Designing a nanobody against a cyclophilin TM1367-like domain: a worked exercise

The target is a cyclophilin TM1367-like domain-containing protein from a Gammaproteobacteria bacterium, and the binder is a nanobody of 120 residues. Both structures and outcomes here are computed, not measured, so every statement about binding is a prediction. Residues are numbered sequentially along each chain, not by an antibody scheme.

Target sequence: MKTLILKIGPISLVAELLDTPTAKEILKHVPFTSSVNTWGDEVYFDTPINVSKETNAKDIVEAGELAFWVEGSCIAIGFGPTPISQGNEIRLAAKTNIWGQSLTDVKLLSKAKDGDPVSVEIYDDSVHSD
Starting nanobody: QVQLQESGGGLVQAGGSLRLSCAASGSILMIFIDGWYRQAPGKQRELVAAIKGDDETIYANSVKGRFTISRDNAANTVYLQMNSLKPEDTAVYYCNVFLKAYGQGPKEYWGQGTQVTVSS

Modelled complex:
């Protein structure tokens, strides 16, 4: 089982990868760095990753789901309403590929600010990697 | 550098109509969402309408049936047709575009705001 650590400003998220084409492509590019962008209760950041949209892509996500925004080549993590949300839904800008699940409470991302550094790395907490 | 130019605001009597326009200019690679937001004095800014890249539209409940968002992709211009205006629609209206410019990642951009005042 592969896990990543996403260091996002003052927050670290431990991410469990799903068995998806997007997750596999992300893993090929780890480690990499980026910078935080915010959009309501969403953090997103640029990646060097290009993938195709998956048939089950969705724009309304659950807290803890890790999304990949194909058109923007960004990882996106919603933790509450965005500027286009209705009610308390987590509505992203486009249909996204879900590639992972955060084991860390994503509401902590409310503390991240535009421009904060991001790093995405293999997480080796004495558990094996795939 | 991306710039948004808003126009079409003003003073109108209740029951009247206005059409807001917002033209985006600069080194734009792709637009993901065009939107209109409004903020009345003492209130939080709220979504009025948005149109996504696939032409899906989103409207606040308070404006459904009265307001229509549309866009001209060739001109990078979004419109808000506001019919049957009410005093409660009085606010500063802001254009918001979520886009990717050449050499930058995706970001949202805001217009300067245009006042809409609906008299009773």
């Amino acid at each position: 089982m592969k896990t990543l650590i996403l260091k996002i400003g003052p927050i670290s998220l431990v991410a469990e990868l799903l068995d998806t084409p997007t997750a596999k492509e992300i893993l090929k590019h780890v480690p990499f760095t980026s910078s935080v962008n915010t959009w309501g209760d969403e953090v997103y950041f640029d990646t060097p990753i290009n993938v195709s949209k998956e048939t089950n892509a969705k724009d309304i996500v659950e807290a803890g789901e890790l999304a990949f925004w194909v058109e923007g080549s960004c990882i996106a993590i919603g933790f509450g309403p965005t500027p286009i949300s209705q009610g308390n839904e987590i509505r992203l800008a486009a249909k996204t590929n879900i590639w992972g699940q955060s084991l860390t409470d994503v509401k902590l991302l409310s503390k991240a600010k535009d421009g904060d550094p991001v790093s995405v790395e293999i997480y080796d907490d004495s558990v094996h990697s795939d | 550098q991306v710039q948004l130019q808003e126009s079409g605001g003003g003073l109108v009597q209740a029951g009247g109509s206005l059409r807001l326009s917002c033209a985006a200019s600069g080194s734009i690679l792709m637009i993901f969402i065009d939107g209109w937001y409004r903020q009345a004095p003492g209130k939080q800014r709220e979504l009025v309408a948005a149109i996504k890249g696939d032409d899906e539209t989103i409207y606040a409940n308070s404006v459904k049936g009265r307001f229509t968002i549309s866009r001209d992709n060739a001109a990078n211009t979004v419109y808000l047709q506001m019919n049957s205006l009410k005093p409660e629609d009085t606010a500063v209206y802001y254009c918001n575009v979520f886009l990717k410019a050449y050499g930058q990642g995706p970001k949202e951009y805001w217009g300067q705001g245009t006042q809409v005042t609906v008299s009773s």

The site on the target mixes greasy and charged surface. W39, Y44, W69, I84 and A93 offer hydrophobic and aromatic contact, while D46, D59, E71 and R91 carry charge. In the starting model, the binder reaches this surface with all three of its CDR loops. F32 and I33 come from CDR1, K52, E56 and I58 from CDR2, and F98, P106 and E108 from CDR3. The starting design is the first running best, and each step below is compared with the running best at that point.

1. Problem: F98 sits in the binder's CDR3. What happens if the mutation F98G removes its whole side chain?
Solution: Computed binding goes down sharply, and the starting design stays the running best. F98 packs on the target's W39, Y44, W69 and A93, whereas G98 keeps no steady contact. Small shifts nearby, such as the binder's P106 now packing on Y44, do not make up for it. The likely reason is the loss of a large hydrophobic group from a mostly aromatic patch.

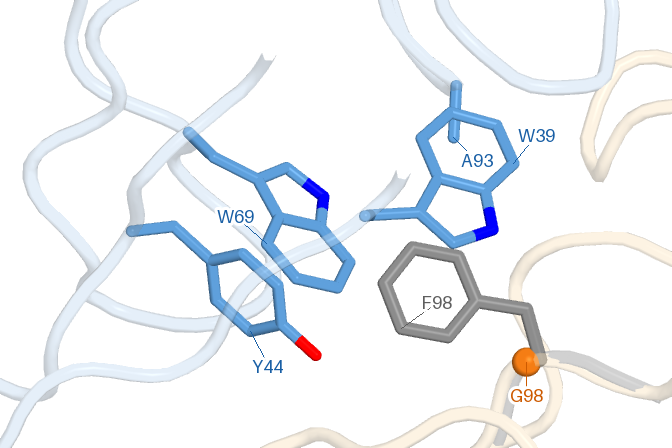
Close-up of F98G, with the old side chain in gray, the new residue in orange and the target's W39, Y44, W69 and A93 in blue. Here and below, any dashes link polar atoms that lie close in one sampled model; a bond that most other predictions lack is treated as absent in the text.

2. Problem: Two mutations come together, F32M in CDR1 and G105I in CDR3. One swaps an aromatic ring for a flexible chain; the other adds a bulky side chain where there was none. Does the pair help?
Solution: The pair ranks lower than the running best, which is unchanged. M32 still packs on the target's W69 and E71, as F32 does, and I105 gains packing on N37, Y44 and D46. Against that, the binder's P106 no longer packs on C74. More contacts do not bring a better prediction here, and the step cannot say which mutation is to blame.

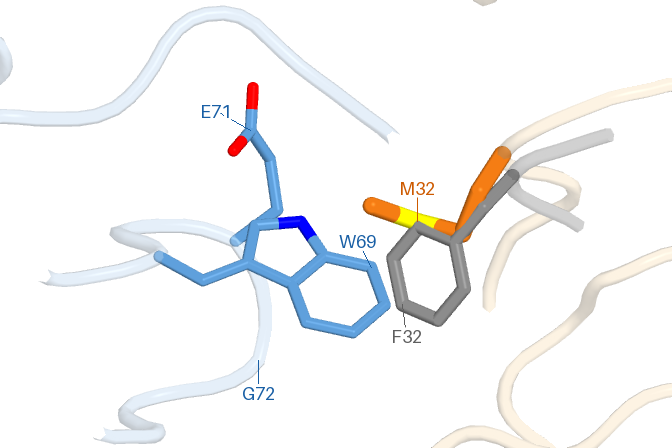
Close-up of F32M, with the target's W69, E71 and G72.

3. Problem: E56, in CDR2, is negatively charged. What does E56G do?
Solution: It is expected to hurt, and the running best stands. E56 forms a salt bridge with the target's R91, though it also sits near D59, which has the same charge. G56 makes no steady contact, so both the attraction and the repulsion go. The binder's K52 also stops packing on I84. The result suggests that the salt bridge is worth more than relief from the like charge.

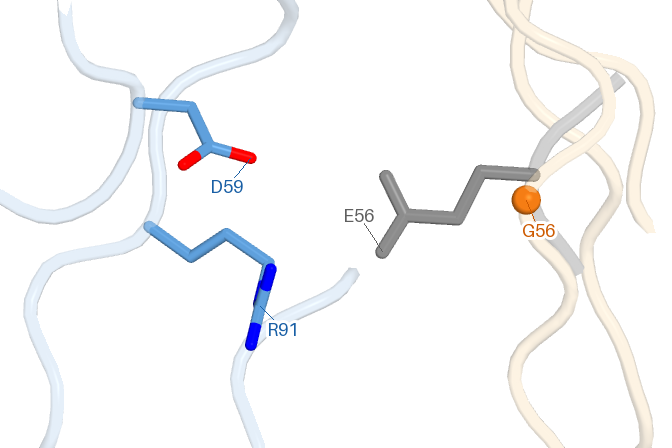
Close-up of E56G, with the target's D59 and R91.

4. Problem: F98V and P106D change CDR3 at two places, one to a smaller hydrophobic residue and the other to an acid. How does the double mutant fare?
Solution: It comes out far behind in the prediction, so nothing is carried forward. The model gives neither new residue a reliable position, so their contacts cannot be read. What is at stake is clear: F98's packing, plus P106's backbone H-bond to the target's Y44 and its packing on W69, G72 and C74. The two effects cannot be separated here.

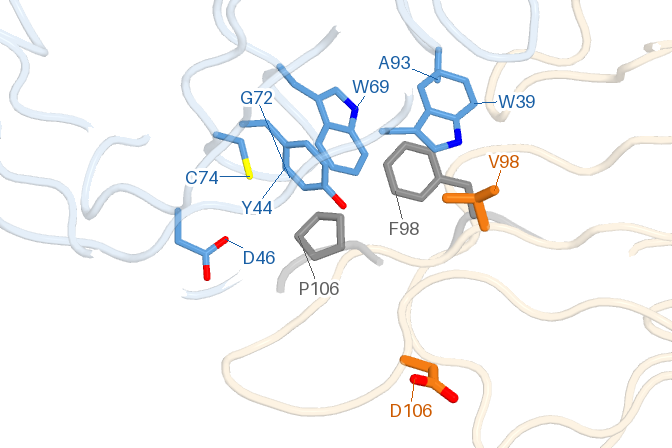
Close-up of F98V and P106D, with the target's W39, Y44, D46, W69, G72, C74 and A93.

5. Problem: F98Y keeps the aromatic ring and adds a hydroxyl. Is that a gentle change?
Solution: No; computed binding drops a long way, and the running best keeps F98. Yet Y98 still packs on the target's W39, Y44, W69 and A93, and even gains an H-bond to Y44. The contacts therefore do not explain the result. One possible reason is the cost of placing a polar group in a largely hydrophobic spot.

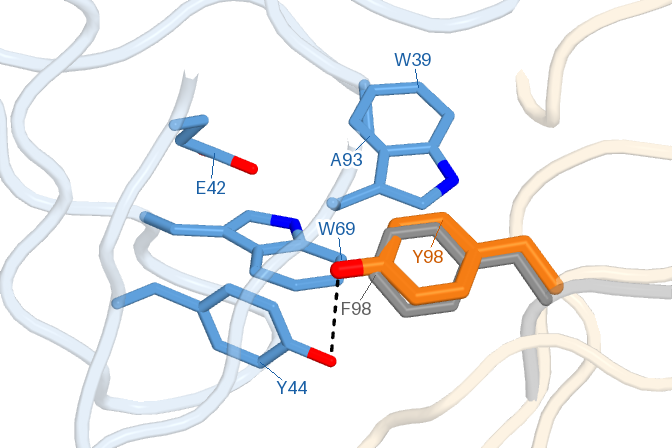
Close-up of F98Y, with the target's W39, E42, Y44, W69 and A93.

6. Problem: F32H and F98P replace a phenylalanine in CDR1 and another in CDR3. Can histidine and proline stand in for them?
Solution: The pair ranks much lower, and the running best is retained. Neither new residue is placed with confidence, so there are no dependable new contacts to compare with the old ones: F32 on the target's W69 and E71, and F98 on W39, Y44, W69 and A93. Both replacements give up phenylalanine's hydrophobic ring, which may matter, but the shares of the loss remain unknown.

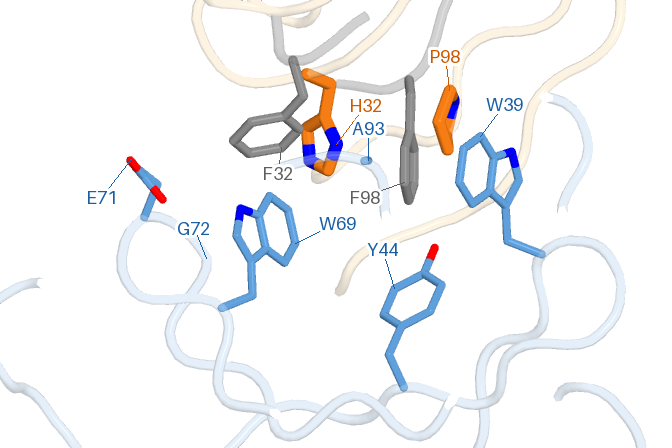
Close-up of F32H and F98P, with the target's W39, Y44, W69, E71, G72 and A93.

7. Problem: F32L keeps a hydrophobic side chain but drops the ring, while P106Q puts a polar, flexible one in CDR3. What does the combination do?
Solution: It is expected to hurt badly, and both mutations are dropped. Again the model is unsure where the new side chains lie. The original residues meet on the target's W69, which F32 and P106 both pack against, so the pair disturbs two contacts with one tryptophan. That may contribute, but neither mutation can be singled out.

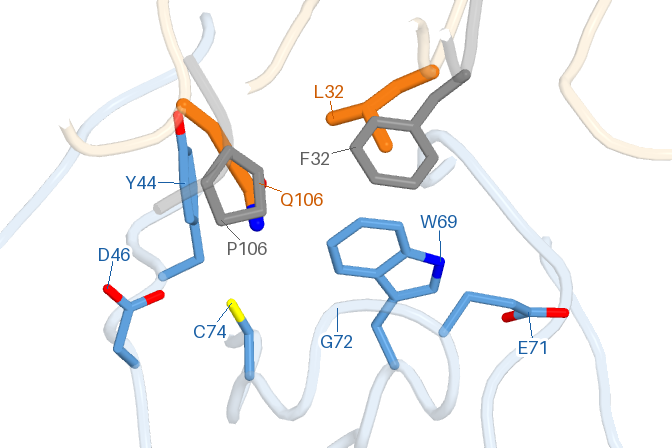
Close-up of F32L and P106Q, with the target's Y44, D46, W69, E71, G72 and C74.

8. Problem: F98V now comes alone. Is a smaller hydrophobic side chain enough at this CDR3 position?
Solution: Computed binding goes down, though less severely than with glycine or tyrosine, and F98 stays in the running best. V98 packs only on the target's W39, losing Y44, W69 and A93. Elsewhere, E56 loses its salt bridge with R91 and I58 its packing on Q86. Valine is probably too small to cover the patch that phenylalanine fills.

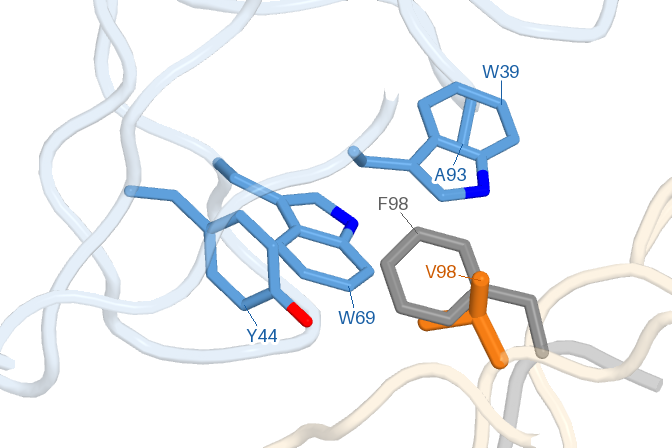
Close-up of F98V, with the target's W39, Y44, W69 and A93.

9. Problem: F32L returns, this time with E108Y, which trades a negative charge in CDR3 for an aromatic ring. Does the new ring pay its way?
Solution: The double mutant falls far behind in the prediction, leaving the running best as it was. Y108 packs on the target's W39 and Y44, but E108's H-bond to W39 is gone. L32 has only a marginal contact with E71 and none with W69, and the binder's F98 no longer packs on W39. The new ring may crowd out F98's contact there, though F32L could account for part of the loss.

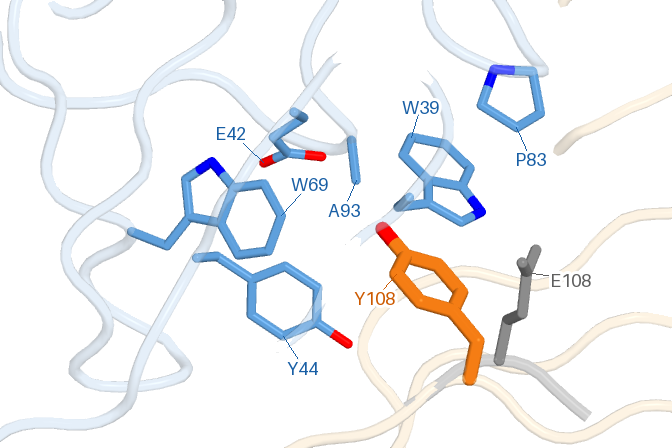
Close-up of E108Y, with the target's W39, E42, Y44, W69, P83 and A93.

10. Problem: F32W enlarges the ring in CDR1, and I58L reshuffles a hydrophobic side chain in CDR2. Are these safe, conservative swaps?
Solution: The pair ranks far lower, and neither is kept. W32 packs on the target's W69 and E71 just as F32 does. L58 keeps R91 but loses I84 and Q86, and the binder's K52 also leaves I84. Weaker hydrophobic cover of I84 is a plausible factor, but the larger ring at position 32 cannot be cleared of blame.

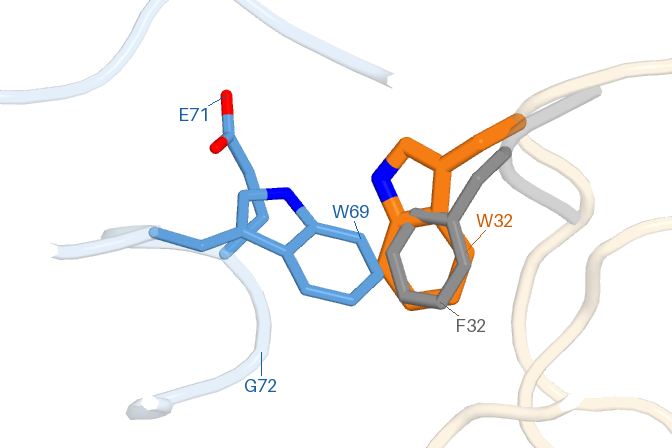
Close-up of F32W, with the target's W69, E71 and G72.

11. Problem: I58F puts an aromatic ring at that same CDR2 position, with F32 left alone. What now?
Solution: Computed binding goes up, and I58F joins the running best. The contact list alone would not predict this. F58 packs on the target's I84 and R91 but not Q86, while the binder's Y37 loses its packing on P83 and its H-bond to that residue's backbone. K52 leaves I84 as well. Perhaps the larger hydrophobic ring covers I84 and R91 better, enough to outweigh those losses.

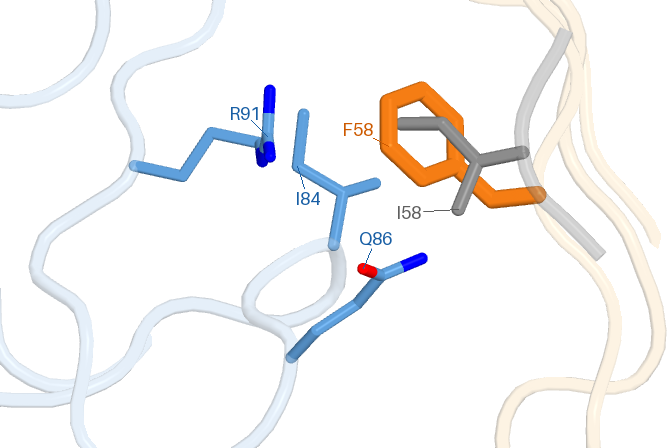
Close-up of I58F, with the target's I84, Q86 and R91.

12. Problem: On top of I58F, K107R and E108Q change neighbors in CDR3. One keeps its positive charge; the other loses its negative charge. What do they do together?
Solution: The pair comes out ahead in the prediction, so the running best now carries I58F, K107R and E108Q. K107 has little contact with the target, whereas R107 makes an H-bond to N37, packs on it and forms a salt bridge with D46. Q108 still packs on W39 and trades E108's H-bond to that residue for one from its side chain to the backbone of T38. Arginine's new charge pairing is a likely contributor, but the gain belongs to the pair.

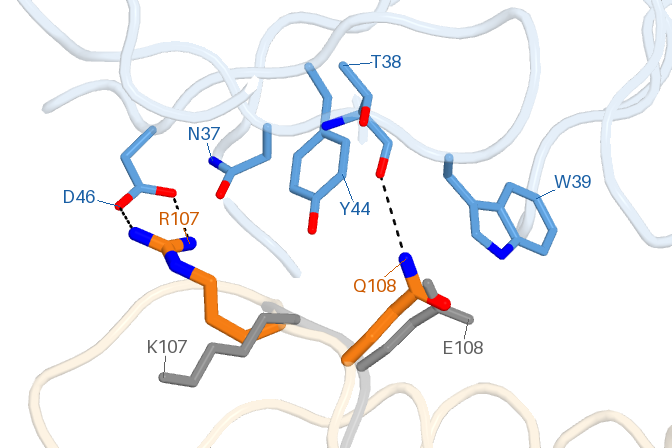
Close-up of K107R and E108Q, with the target's N37, T38, W39, Y44 and D46.

13. Problem: F32L comes with K100Q, which removes a positive charge from CDR3. Does the updated design tolerate them?
Solution: It does not, according to the prediction: computed binding falls steeply and the running best is unchanged. L32 packs on the target's W69 but loses E71. Q100, like K100 before it, makes only slight contact with the target. The smaller, ringless side chain at position 32 is one candidate cause, yet the lost charge at position 100 cannot be ruled out.

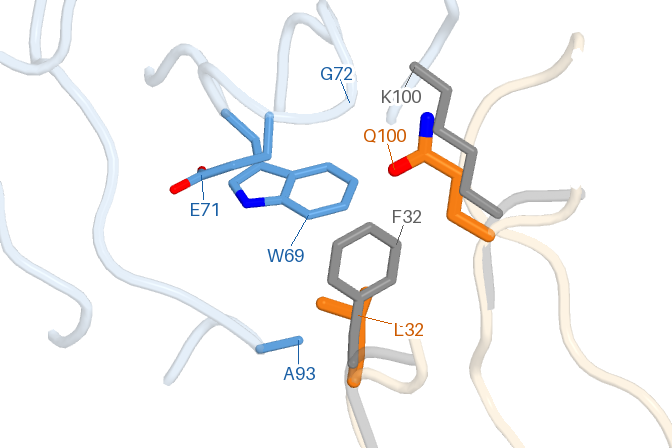
Close-up of F32L and K100Q, with the target's W69, E71, G72 and A93.

14. Problem: F98S places a small polar residue where the CDR3 phenylalanine was. How much depends on that one side chain?
Solution: A great deal, it seems, for the mutant ranks far below the running best, which keeps F98. S98 holds no steady contact with the target. The harm also spreads: the binder's P106 loses its backbone H-bond to Y44, and R107 loses its salt bridge with D46 and its packing on N37. Serine is too small and polar to replace the hydrophobic ring, and the rest of CDR3 may depend on that anchor.

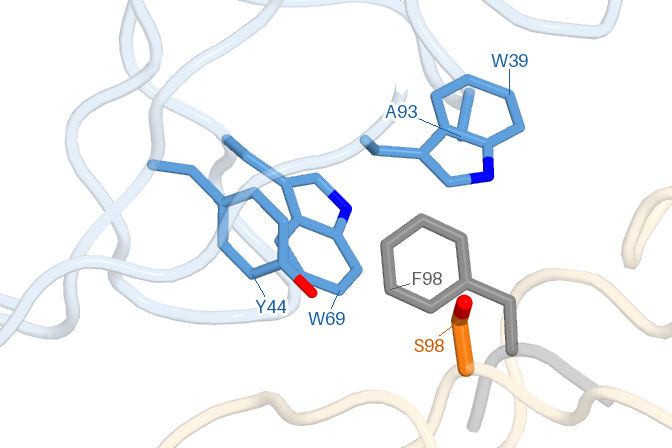
Close-up of F98S, with the target's W39, Y44, W69 and A93.

15. Problem: F32S tests the CDR1 phenylalanine by itself. Is this position as demanding?
Solution: The mutation is expected to hurt greatly, and F32 remains. S32 still packs on the target's W69 but no longer on E71. With no second mutation to share the blame, the drop belongs to this change. A small polar side chain probably offers W69 much less hydrophobic surface than phenylalanine does.

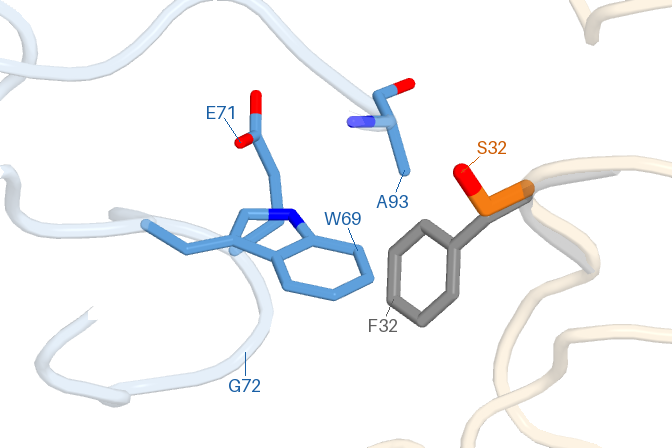
Close-up of F32S, with the target's W69, E71, G72 and A93.

16. Problem: G105N adds a polar side chain in CDR3, two residues before R107. Could it gain a contact at no cost?
Solution: It gains one, but computed binding still goes down markedly, and G105 stays in the running best. N105 packs on the target's D46, while the binder's R107 loses its salt bridge with that same residue and its packing on N37. The simplest inference is that the added side chain disturbs R107's more valuable charge pairing.

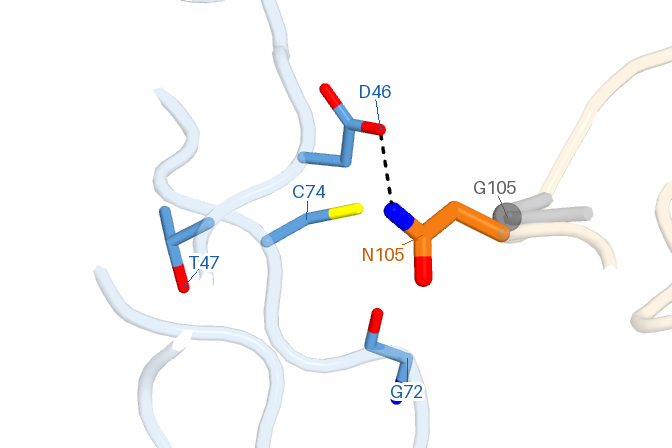
Close-up of G105N, with the target's D46, T47, G72 and C74.

17. Problem: P106S swaps a CDR3 proline for a small polar residue. Does it matter, given that proline's H-bond comes from its backbone?
Solution: It matters a lot: the mutant lands far behind in the prediction, and P106 is kept. S106 makes its backbone H-bond to the target's D46 instead of Y44, and packs on W69 but not on G72 or C74. Nearby, I33 loses A93 and R107 loses its packing on N37. Less hydrophobic contact and a shifted loop together offer a reasonable explanation.

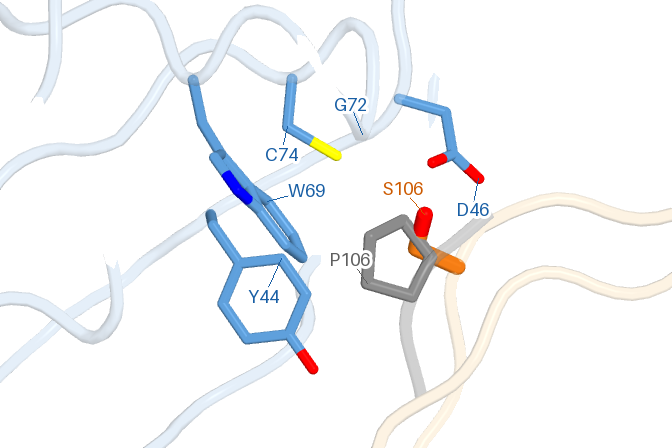
Close-up of P106S, with the target's Y44, D46, W69, G72 and C74.

The overall best is therefore the design from step 12, the starting nanobody with I58F, K107R and E108Q. It is predicted to bind better than the start, and its modelled interface is confident.

Final nanobody: QVQLQESGGGLVQAGGSLRLSCAASGSILMIFIDGWYRQAPGKQRELVAAIKGDDETFYANSVKGRFTISRDNAANTVYLQMNSLKPEDTAVYYCNVFLKAYGQGPRQYWGQGTQVTVSS

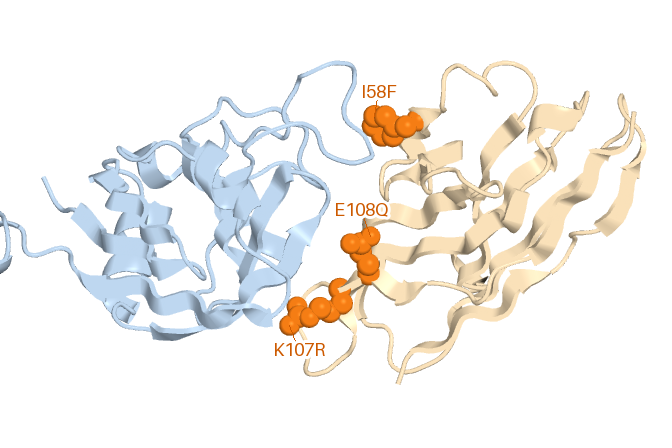
The whole final complex, with the target in pale blue, the binder in pale orange and the side chains that differ from the start as orange spheres.

What does this target want from a binder? The predictions favor a phenylalanine at position 98, set against the target's W39, Y44, W69 and A93. Glycine, serine, valine and even tyrosine all rank lower there on their own, so both size and a purely hydrophobic ring seem to count. Position 32 also favors phenylalanine, against W69 and E71. Serine alone is costly, while the leucine, methionine, histidine and tryptophan results are clouded by partner mutations.

At position 106, proline is favored over serine, and the aspartate and glutamine pairs point the same way without proving it. Position 58 favors phenylalanine over isoleucine, facing I84 and R91; leucine was seen only alongside F32W. Charges work best in the predictions when they meet their opposites: E56 with R91, and R107 with D46. The arginine was tested only with Q108, so its own share is open. Glycine at 105 is best left alone, since asparagine ranks far lower and isoleucine did not help in its pair.

The things to avoid are small or polar replacements for the two phenylalanines, loss of the E56 charge, and added bulk beside R107. Nor should contacts simply be counted: F98Y gains one and ranks far lower, while I58F loses several and ranks higher.